The target is an integron gene cassette protein from Stenotrophomonas. Its binding site is a mostly helical surface where a hydrophobic patch lies among polar and charged side chains.

Target sequence: MSAIDEKNLVLACLWRLLESEPASEEQVSGWYQRAQFIKNVIRSSSYEIGVPHVIWHYLDDADIRIRDPRYAEAQVLAVRRSIDEWA

Starting binder, a 72-residue minibinder: SRPRPSRRLRRRQRRRLLRLGLEAVRIMLPQLARRLAAVGGDAAARARVIAEMLDEYPALLARLQAAVEALP

Backbone model:
């Protein structure tokens, strides 16, 4: 899979994760399992250096977002902006 | 309350889980490439393939973990 294909995969997966945010503490673990796939694709990619830092934070912060709606709103907005610029 | 596993045992378990996660990606990426090629440029079909793969990853990881834990 070329670097362009891997980037498009990561982008598509991020949009899917944004559409399926956890609604409760019980859903956070399952969300992290799906997010871990994205993190592993990035780790296995020769282009991981280009991934914006806000996306790394997003993939790690689902437990925080559940507990802090203002943080969640700000982070999701920043991620959406970053995806548009990165794509 | 239950005692926590030793720090060394937790590190070994974490390293094993990381290796199994990377193995799961190695298995799934070629399958993804074939499935995306099969649906071509249809945006809705491509989105469905992505969604299915995200749902398949935790199940594959669990199967790999169970297989390793069943070894003597």
């Amino acid at each position: 899979m070329s670097a362009i294909d891997e980037k498009n995969l990561v982008l598509a997966c991020l949009w899917r994760l944004l559409e399926s945010e956890p609604a409760s503490e019980e859903q956070v673990s399952g969300w992290y399992q799906r997010a871990q796939f994205i993190k592993n694709v990035i780790r296995s990619s020769s282009y991981e250096i280009g991934v914006p830092h806000v996306i790394w934070h997003y993939l790690d912060d689902a437990d925080i977002r559940i507990r802090d709606p203002r943080y969640a709103e700000a982070q999701v907005l920043a991620v959406r902006r970053s995806i548009d610029e990165w794509a | 309350s239950r005692p926590r596993p030793s720090r060394r045992l937790r590190r070994r378990q974490r390293r094993r889980l990381l290796r199994l996660g990377l193995e799961a990606v190695r298995i799934m990426l070629p399958q993804l490439a074939r499935r995306l090629a099969a649906v071509g440029g249809d945006a809705a079909a491509r989105a469905r393939v992505i969604a299915e793969m995200l749902d398949e990853y935790p199940a594959l990881l669990a199967r790999l973990q169970a297989a390793v834990e069943a070894l003597p």

The target's L9, A12, C13, F37 and V41 form the patch, with R16, Q33, R34, Q36 and N40 around it. The starting binder meets this surface with L22, V25, M28 and L32 from its first helix, and I50, A51, L54, Y57 and P58 from its second. All structures and outcomes here are computed predictions, untested by experiment. Mutations are always in the binder, and each variant is made from and compared with the baseline, the best design up to that point.

## Y57->L

Y57->L is predicted to bind much more weakly than the starting design. The tyrosine, on the second helix, lies against the target's Q33, Q36 and F37 and hydrogen-bonds to N40. The variant cannot be placed reliably on the target, perhaps because the shorter, branched leucine fits this surface poorly.

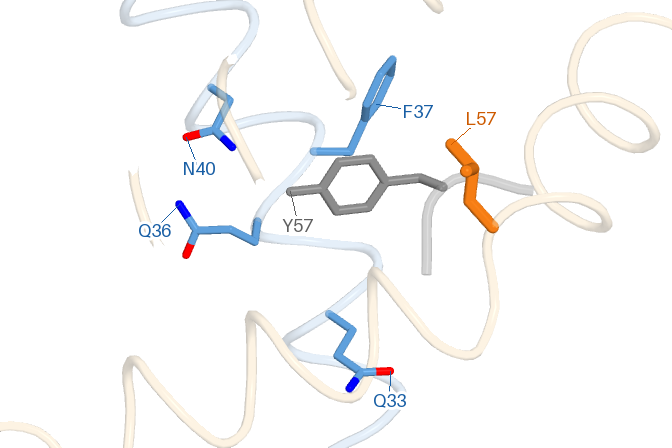
Y57->L is overlaid on the earlier pose, with the old side chain in gray, the new one in orange, and target residues Q33, Q36, F37 and N40 in blue. Dashes in these pictures mark polar contacts in a single prediction; the text follows the consensus of the predictions, so the two can differ.

## V25->Y/L32->P/M53->W

With V25->Y/L32->P/M53->W, computed binding goes down sharply, and no dependable complex emerges. In the baseline, V25 sits against the target's F37, N40 and V41, L32 covers target L9, and M53 makes no consistent contact. The large rings could crowd their surroundings and proline could distort the first helix, but these effects are not separated here.

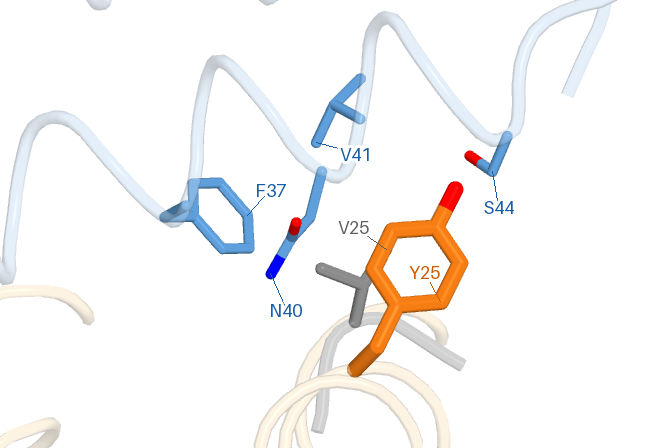
V25->Y is laid onto the earlier pose beside the target's F37, N40, V41 and S44.

## L54->N

L54->N is predicted to weaken binding greatly. From the second helix, this leucine nestles among the target's C13, R16, R34 and F37. Asparagine is similar in size but polar, and the cost of burying its amide may explain why the variant has no well-defined bound position.

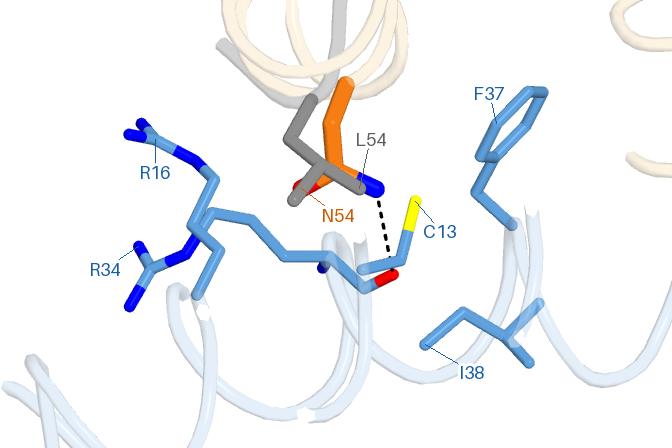
L54->N is shown among the target's C13, R16, R34, F37 and I38.

## L32->P

On its own, L32->P sends computed binding far down and leaves the binder's placement uncertain. Proline removes the side chain that meets the target's L9, and it cannot donate the backbone hydrogen bond a helix needs. This mutation could account for the earlier triple's result, though that does not clear the other two.

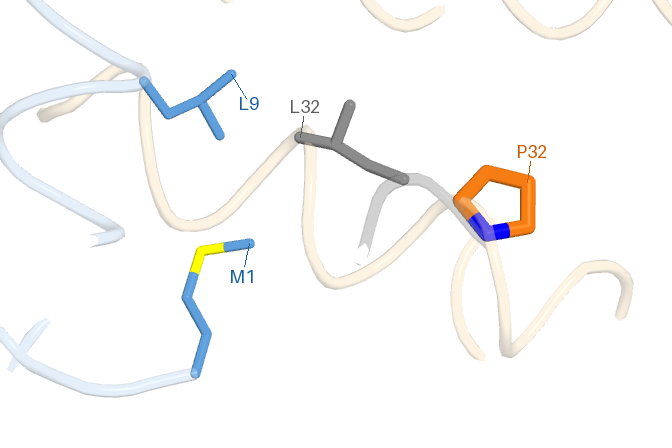
L32->P is overlaid on the earlier pose near the target's M1 and L9.

## D55->V

The D55->V variant is predicted to bind far more weakly, with no trustworthy bound structure. The aspartate only grazes the target's R34, so direct contacts do not explain a loss this large. A negative charge near that arginine may help, or the beta-branched valine may suit the second helix poorly.

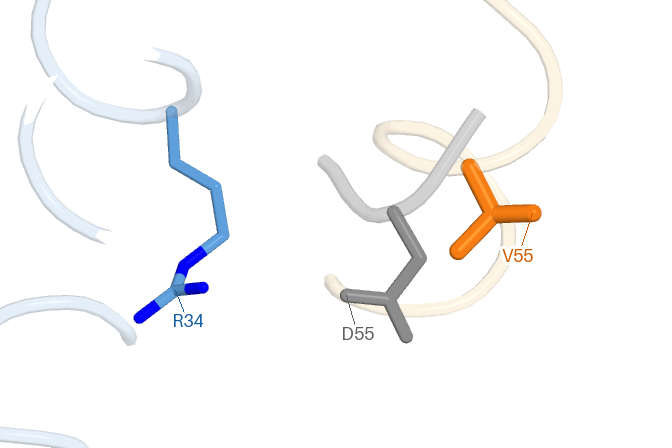
D55->V appears next to the target's R34.

## V25->T

V25->T is predicted to bind more tightly and becomes the baseline. Threonine keeps valine's shape and its contacts with the target's F37 and N40, though not V41, and its hydroxyl plausibly suits the boundary between a ring and an amide.

The binder also moves, bringing L17 onto target Q33 and L36 onto target M1 and D5. Some contacts are lost, including the hydrogen bond from Y57 to target N40, so the gain may not be purely local.

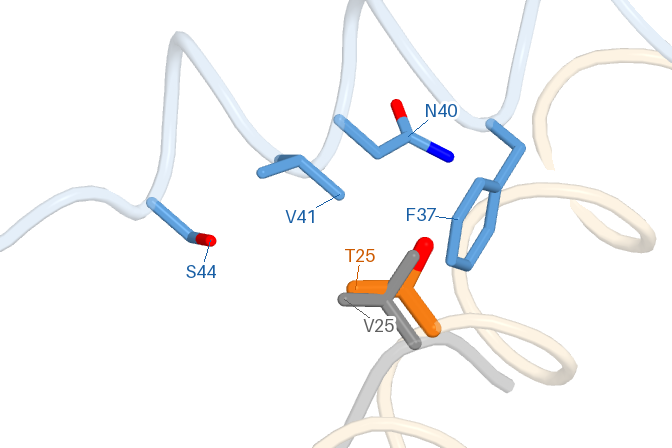
V25->T is shown with the target's F37, N40, V41 and S44.

## S1->W/A33->I/L54->V

Added to the T25 baseline, S1->W/A33->I/L54->V lowers computed binding steeply and yields no reliable complex. S1 has no regular target contact and A33 only brushes target M1, whereas L54 rests against the target's L9, A12, C13 and R16. Shortening that leucine is the likeliest cause, although it is not isolated.

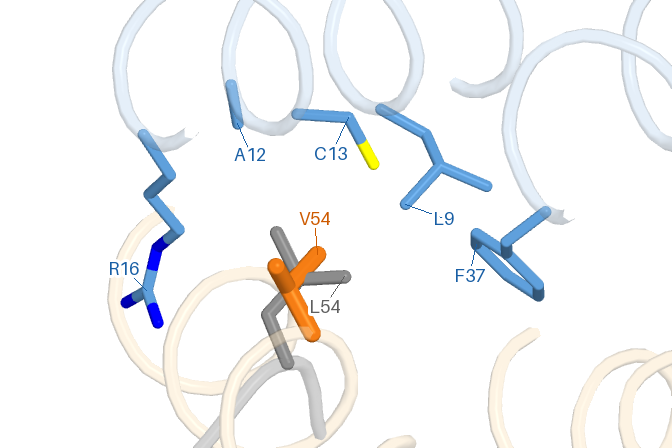
L54->V is laid onto the earlier pose among the target's L9, A12, C13, R16 and F37.

## Q13->T/L22->T/Y57->L

Q13->T/L22->T/Y57->L is predicted to weaken binding severely, leaving the bound arrangement unresolved. In the baseline, Q13 hydrogen-bonds to target S29 and L22 leans on target N40. Y57 contacts the target's R34 and F37 and hydrogen-bonds to the backbone of Q33. Given its earlier result, leucine at 57 is a suspect, but either threonine could contribute.

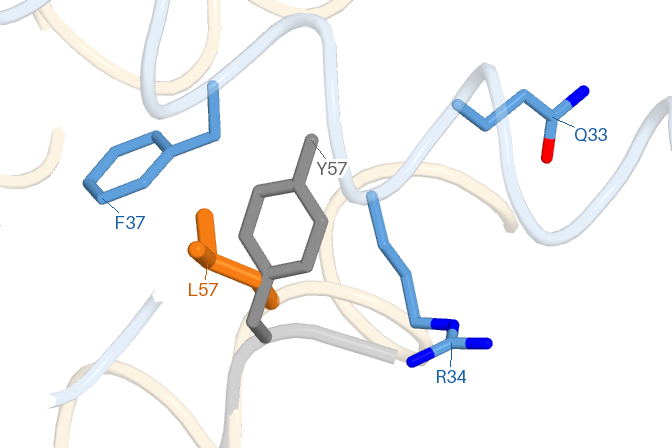
Y57->L is overlaid on the earlier pose beside the target's Q33, R34 and F37.

## P3->L/R4->Y/M28->V

After P3->L/R4->Y/M28->V, computed binding is about the same, and the baseline stays. In the binder's N-terminal loop, P3 touches the target's I64 and Y71 and R4 skims I64, while neither replacement holds a contact. V28 meets target F37 more fully than methionine does, and binder M53 joins it, but L54 leaves target L9 and Y57 loses its backbone bond to target Q33. Either these changes balance or they matter little.

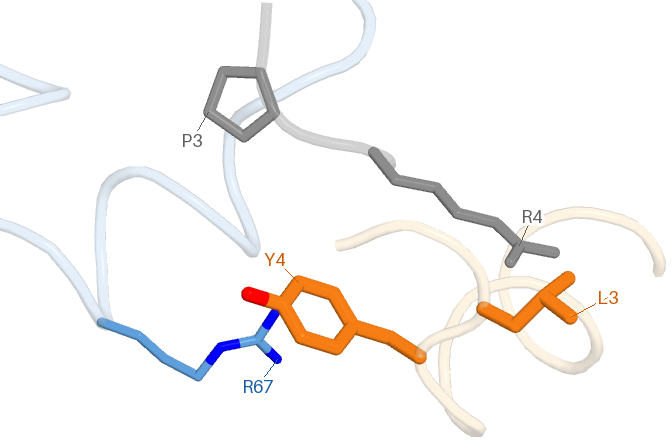
P3->L/R4->Y is shown near the target's R67, with the old binder laid onto the new pose.

## R8->N/L17->F/L54->D

R8->N/L17->F/L54->D is predicted to bind much more weakly and has no settled position on the target. In the baseline, R8 forms a salt bridge with target E25, though near the like-charged R67, and L17 contacts target Q33. Aspartate at 54 puts a charge where leucine meets the target's L9, A12, C13 and R16. That is probably costly even with an arginine nearby, but the other mutations may share the blame.

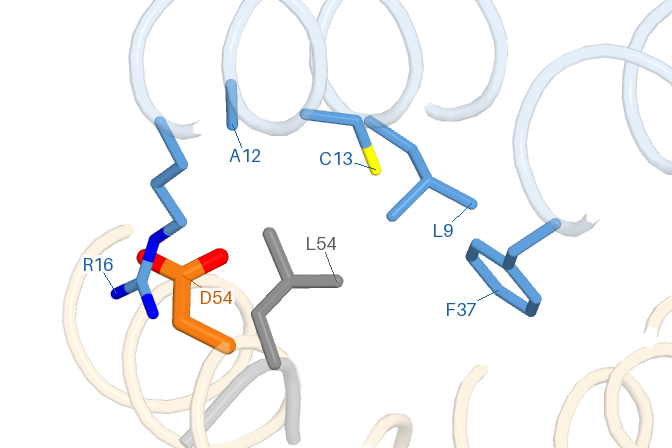
L54->D is overlaid on the earlier pose among the target's L9, A12, C13, R16 and F37.

## G21->Q

With G21->Q, computed binding goes down. This first-helix glycine hydrogen-bonds through its backbone to the target's N40, whereas glutamine makes only glancing contact with target Q36, N40 and R43. The binder shifts, gaining contacts such as T25 with target V41 but pulling L17 off target Q33, and L32 and L36 off target M1. Having no side chain here probably lets the helix approach closely.

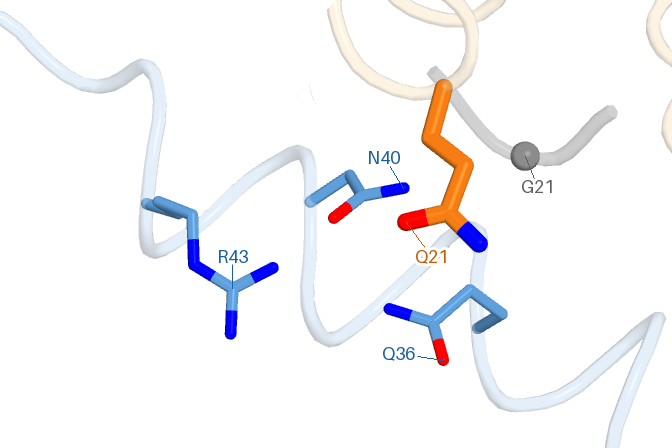
G21->Q is shown beside the target's Q36, N40 and R43.

## A33->Y

A33->Y is predicted to weaken binding. Alanine hardly reaches the target's M1, while tyrosine lies against both M1 and L9. In the altered pose I50 gains target A12 and C13, but L17, L29 and L32 lose target Q33, V41 and M1, respectively. The ring seems to win its contacts at the expense of the rest of the first helix.

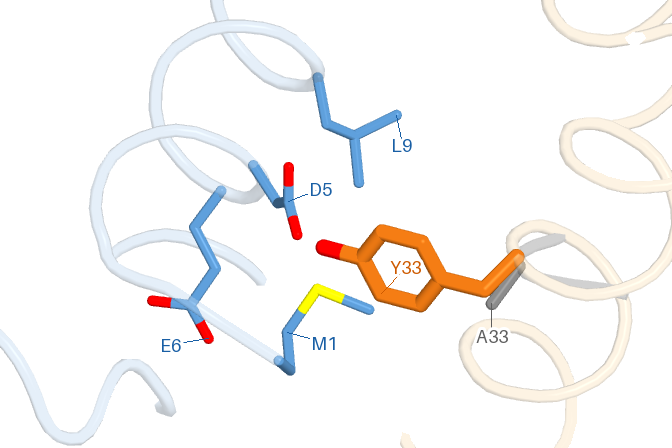
A33->Y appears with the target's M1, D5, E6 and L9, with the old binder laid onto the new pose.

## Y57->L on the T25 baseline

Y57->L, now alone on the T25 baseline, is predicted to bind far more weakly. It removes the ring lying against the target's R34 and F37 and the hydrogen bond to the Q33 backbone, and no credible complex results. Leucine thus fares poorly with either valine or threonine at binder position 25.

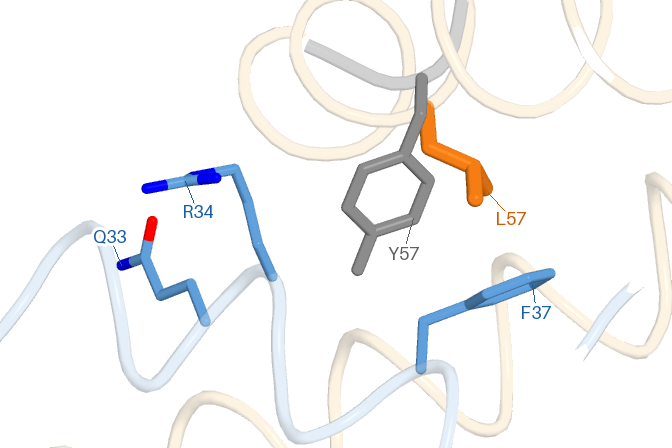
Y57->L is laid onto the earlier pose next to the target's Q33, R34 and F37.

## Y57->M

With Y57->M, computed binding goes up, and M57 joins T25 in the baseline. Methionine keeps the contacts with the target's R34 and F37 without the hydrogen bond to Q33, so neither ring nor hydroxyl is indispensable. Its flexible, unbranched chain may reach where leucine cannot.

The pose changes too, which may contribute. Binder R10 gains salt bridges to the target's D61 and D63 and a hydrogen bond to the D60 backbone, while first-helix contacts with target M1 and V41 are lost.

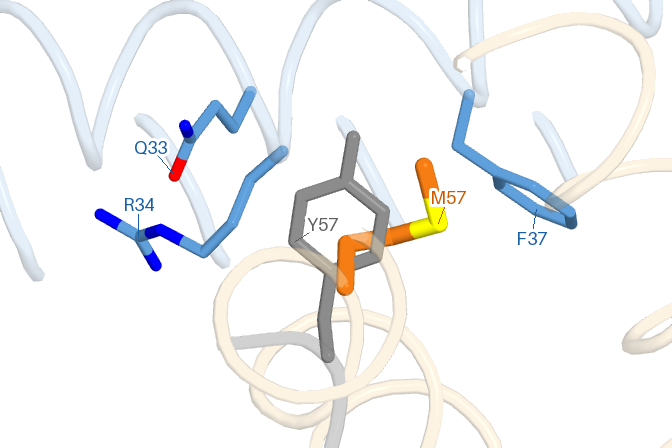
Y57->M is shown with the target's Q33, R34 and F37, with the old binder laid onto the new pose.

## Q13->R/L29->Y/M57->Y

Q13->R/L29->Y/M57->Y is predicted to weaken binding greatly. Position 13 loses a faint contact with target Y32. The restored Y57 meets target Q36 and F37 and hydrogen-bonds to N40, while Y29 exchanges leucine's contact with target F37 for M1, L9 and V41. The binder moves, and its R2 and P3 lose their hold on the target's D61, Y71 and I64. Bulk at 29 is a plausible cause, but is not tested alone.

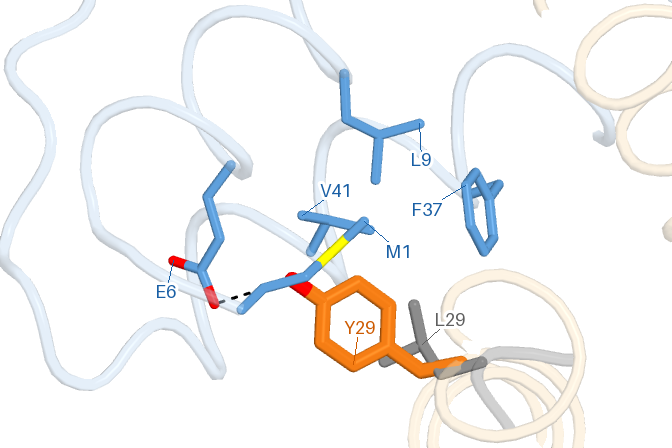
L29->Y is shown among the target's M1, E6, L9, F37 and V41.

## L18->R/M57->Y/P58->G

L18->R/M57->Y/P58->G is predicted to bind much more tightly, and all three mutations are carried forward. Position 18 gives up a marginal contact with target R43. Y57 again meets target Q36 and F37 and hydrogen-bonds to N40, and G58 only skims target Q33 and R34, which proline presses against. As the binder resettles, L29 gains target V41, L32 gains target F37 and I50 gains target C13.

Removing a proline from within the second helix may let both helices seat better, though no single mutation can be credited. The same N-terminal contacts disappear as in the previous variant, so their loss alone is unlikely to explain that result.

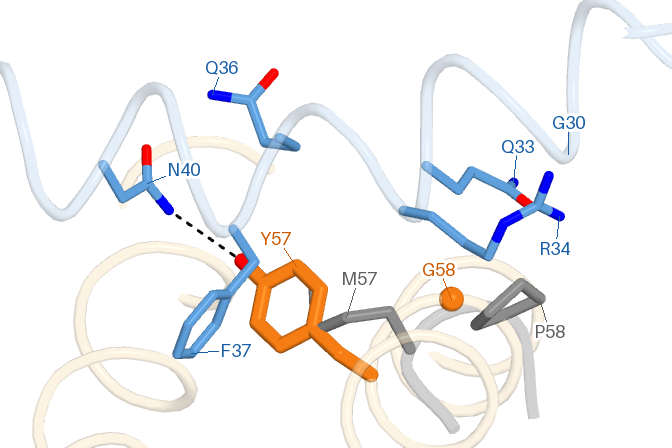
M57->Y/P58->G is shown with the target's G30, Q33, R34, Q36, F37 and N40.

## T25->K/L54->E/G58->H

Under T25->K/L54->E/G58->H, computed binding drops steeply and the complex becomes ill-defined. Baseline T25 touches the target's F37 and hydrogen-bonds to N40, L54 sits among target C13, R16, R34 and F37, and G58 has little contact. Long, charged side chains at 25 and 54 probably disrupt the packing around F37, and the histidine's share is unknown.

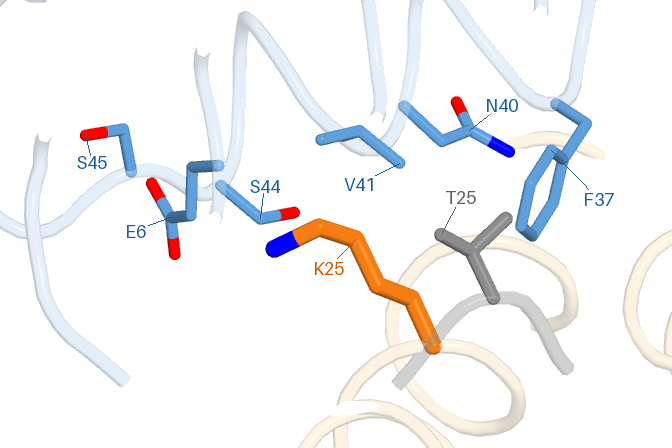
T25->K appears beside the target's E6, F37, N40, V41, S44 and S45.

## L29->I/L54->K/D55->G

The L29->I/L54->K/D55->G variant is predicted to bind far more weakly and cannot be positioned reliably. Baseline L29 spans the target's M1, L9, F37 and V41, a fit that isoleucine may alter. Lysine at 54 would bring positive charge beside target R16 and R34, just as glycine removes the aspartate near R34. Any of the three could contribute.

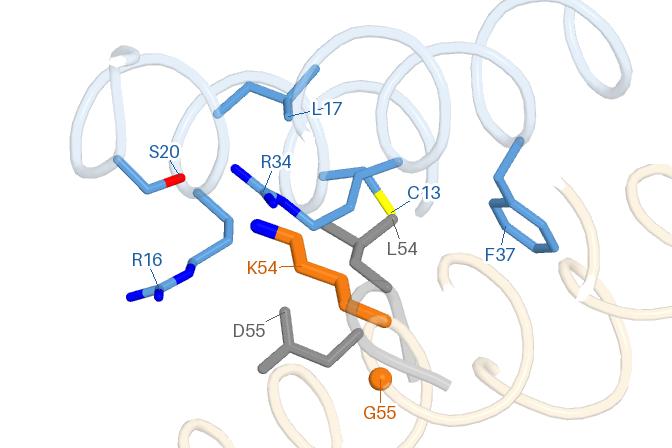
L54->K/D55->G is overlaid on the earlier pose among the target's C13, R16, L17, S20, R34 and F37.

## L32->W

L32->W brings computed binding down by a large margin. Leucine bridges the target's L9 and F37, while tryptophan keeps only F37. New contacts form, including L36 with target L9, but G21 and T25 both lose their hydrogen bonds to target N40, and T25 leaves target F37. The large ring apparently disturbs the fit further along the first helix.

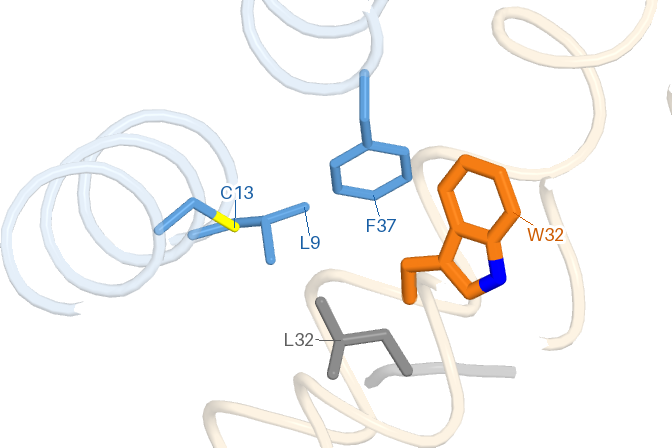
L32->W is shown beside the target's L9, C13 and F37.

## The resulting design and what the target favors

The best design is the L18->R/M57->Y/P58->G variant, which differs from the start by L18->R/V25->T/P58->G. It is predicted to bind much more tightly than the start, and its interface is modelled with confidence.

Final sequence: SRPRPSRRLRRRQRRRLRRLGLEATRIMLPQLARRLAAVGGDAAARARVIAEMLDEYGALLARLQAAVEALP

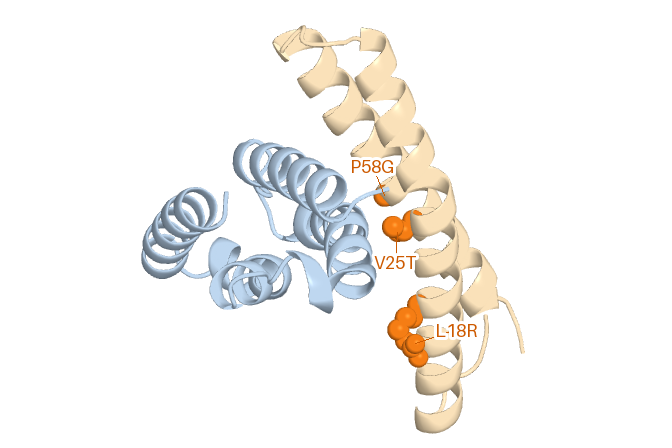
The final complex is shown with the target in pale blue, the binder in pale orange, and side chains that differ from the start as orange spheres.

The predictions favor a binder that surrounds the target's F37 with hydrophobic side chains and offers hydrogen bonds to its N40. On the first helix, that means glycine at 21 and threonine at 25, both bonding to N40, with L22 alongside and leucines at 29 and 32 covering target L9 and F37. On the second, leucine is favored at 54, supported by I50, A51, M53 and L61. Position 57 accepts tyrosine, which can also bond to N40, or methionine. Aspartate is worth keeping at 55, while G58 and R18 are supported only as part of a combination.

The predictions disfavor polar or charged residues at 54, leucine at 57, valine at 55, proline or tryptophan at 32, and added bulk at 21, 33 and possibly 29. Contacts from the N-terminal loop appear dispensable, and the close fit of both helices around the target's F37 and N40 seems to matter most.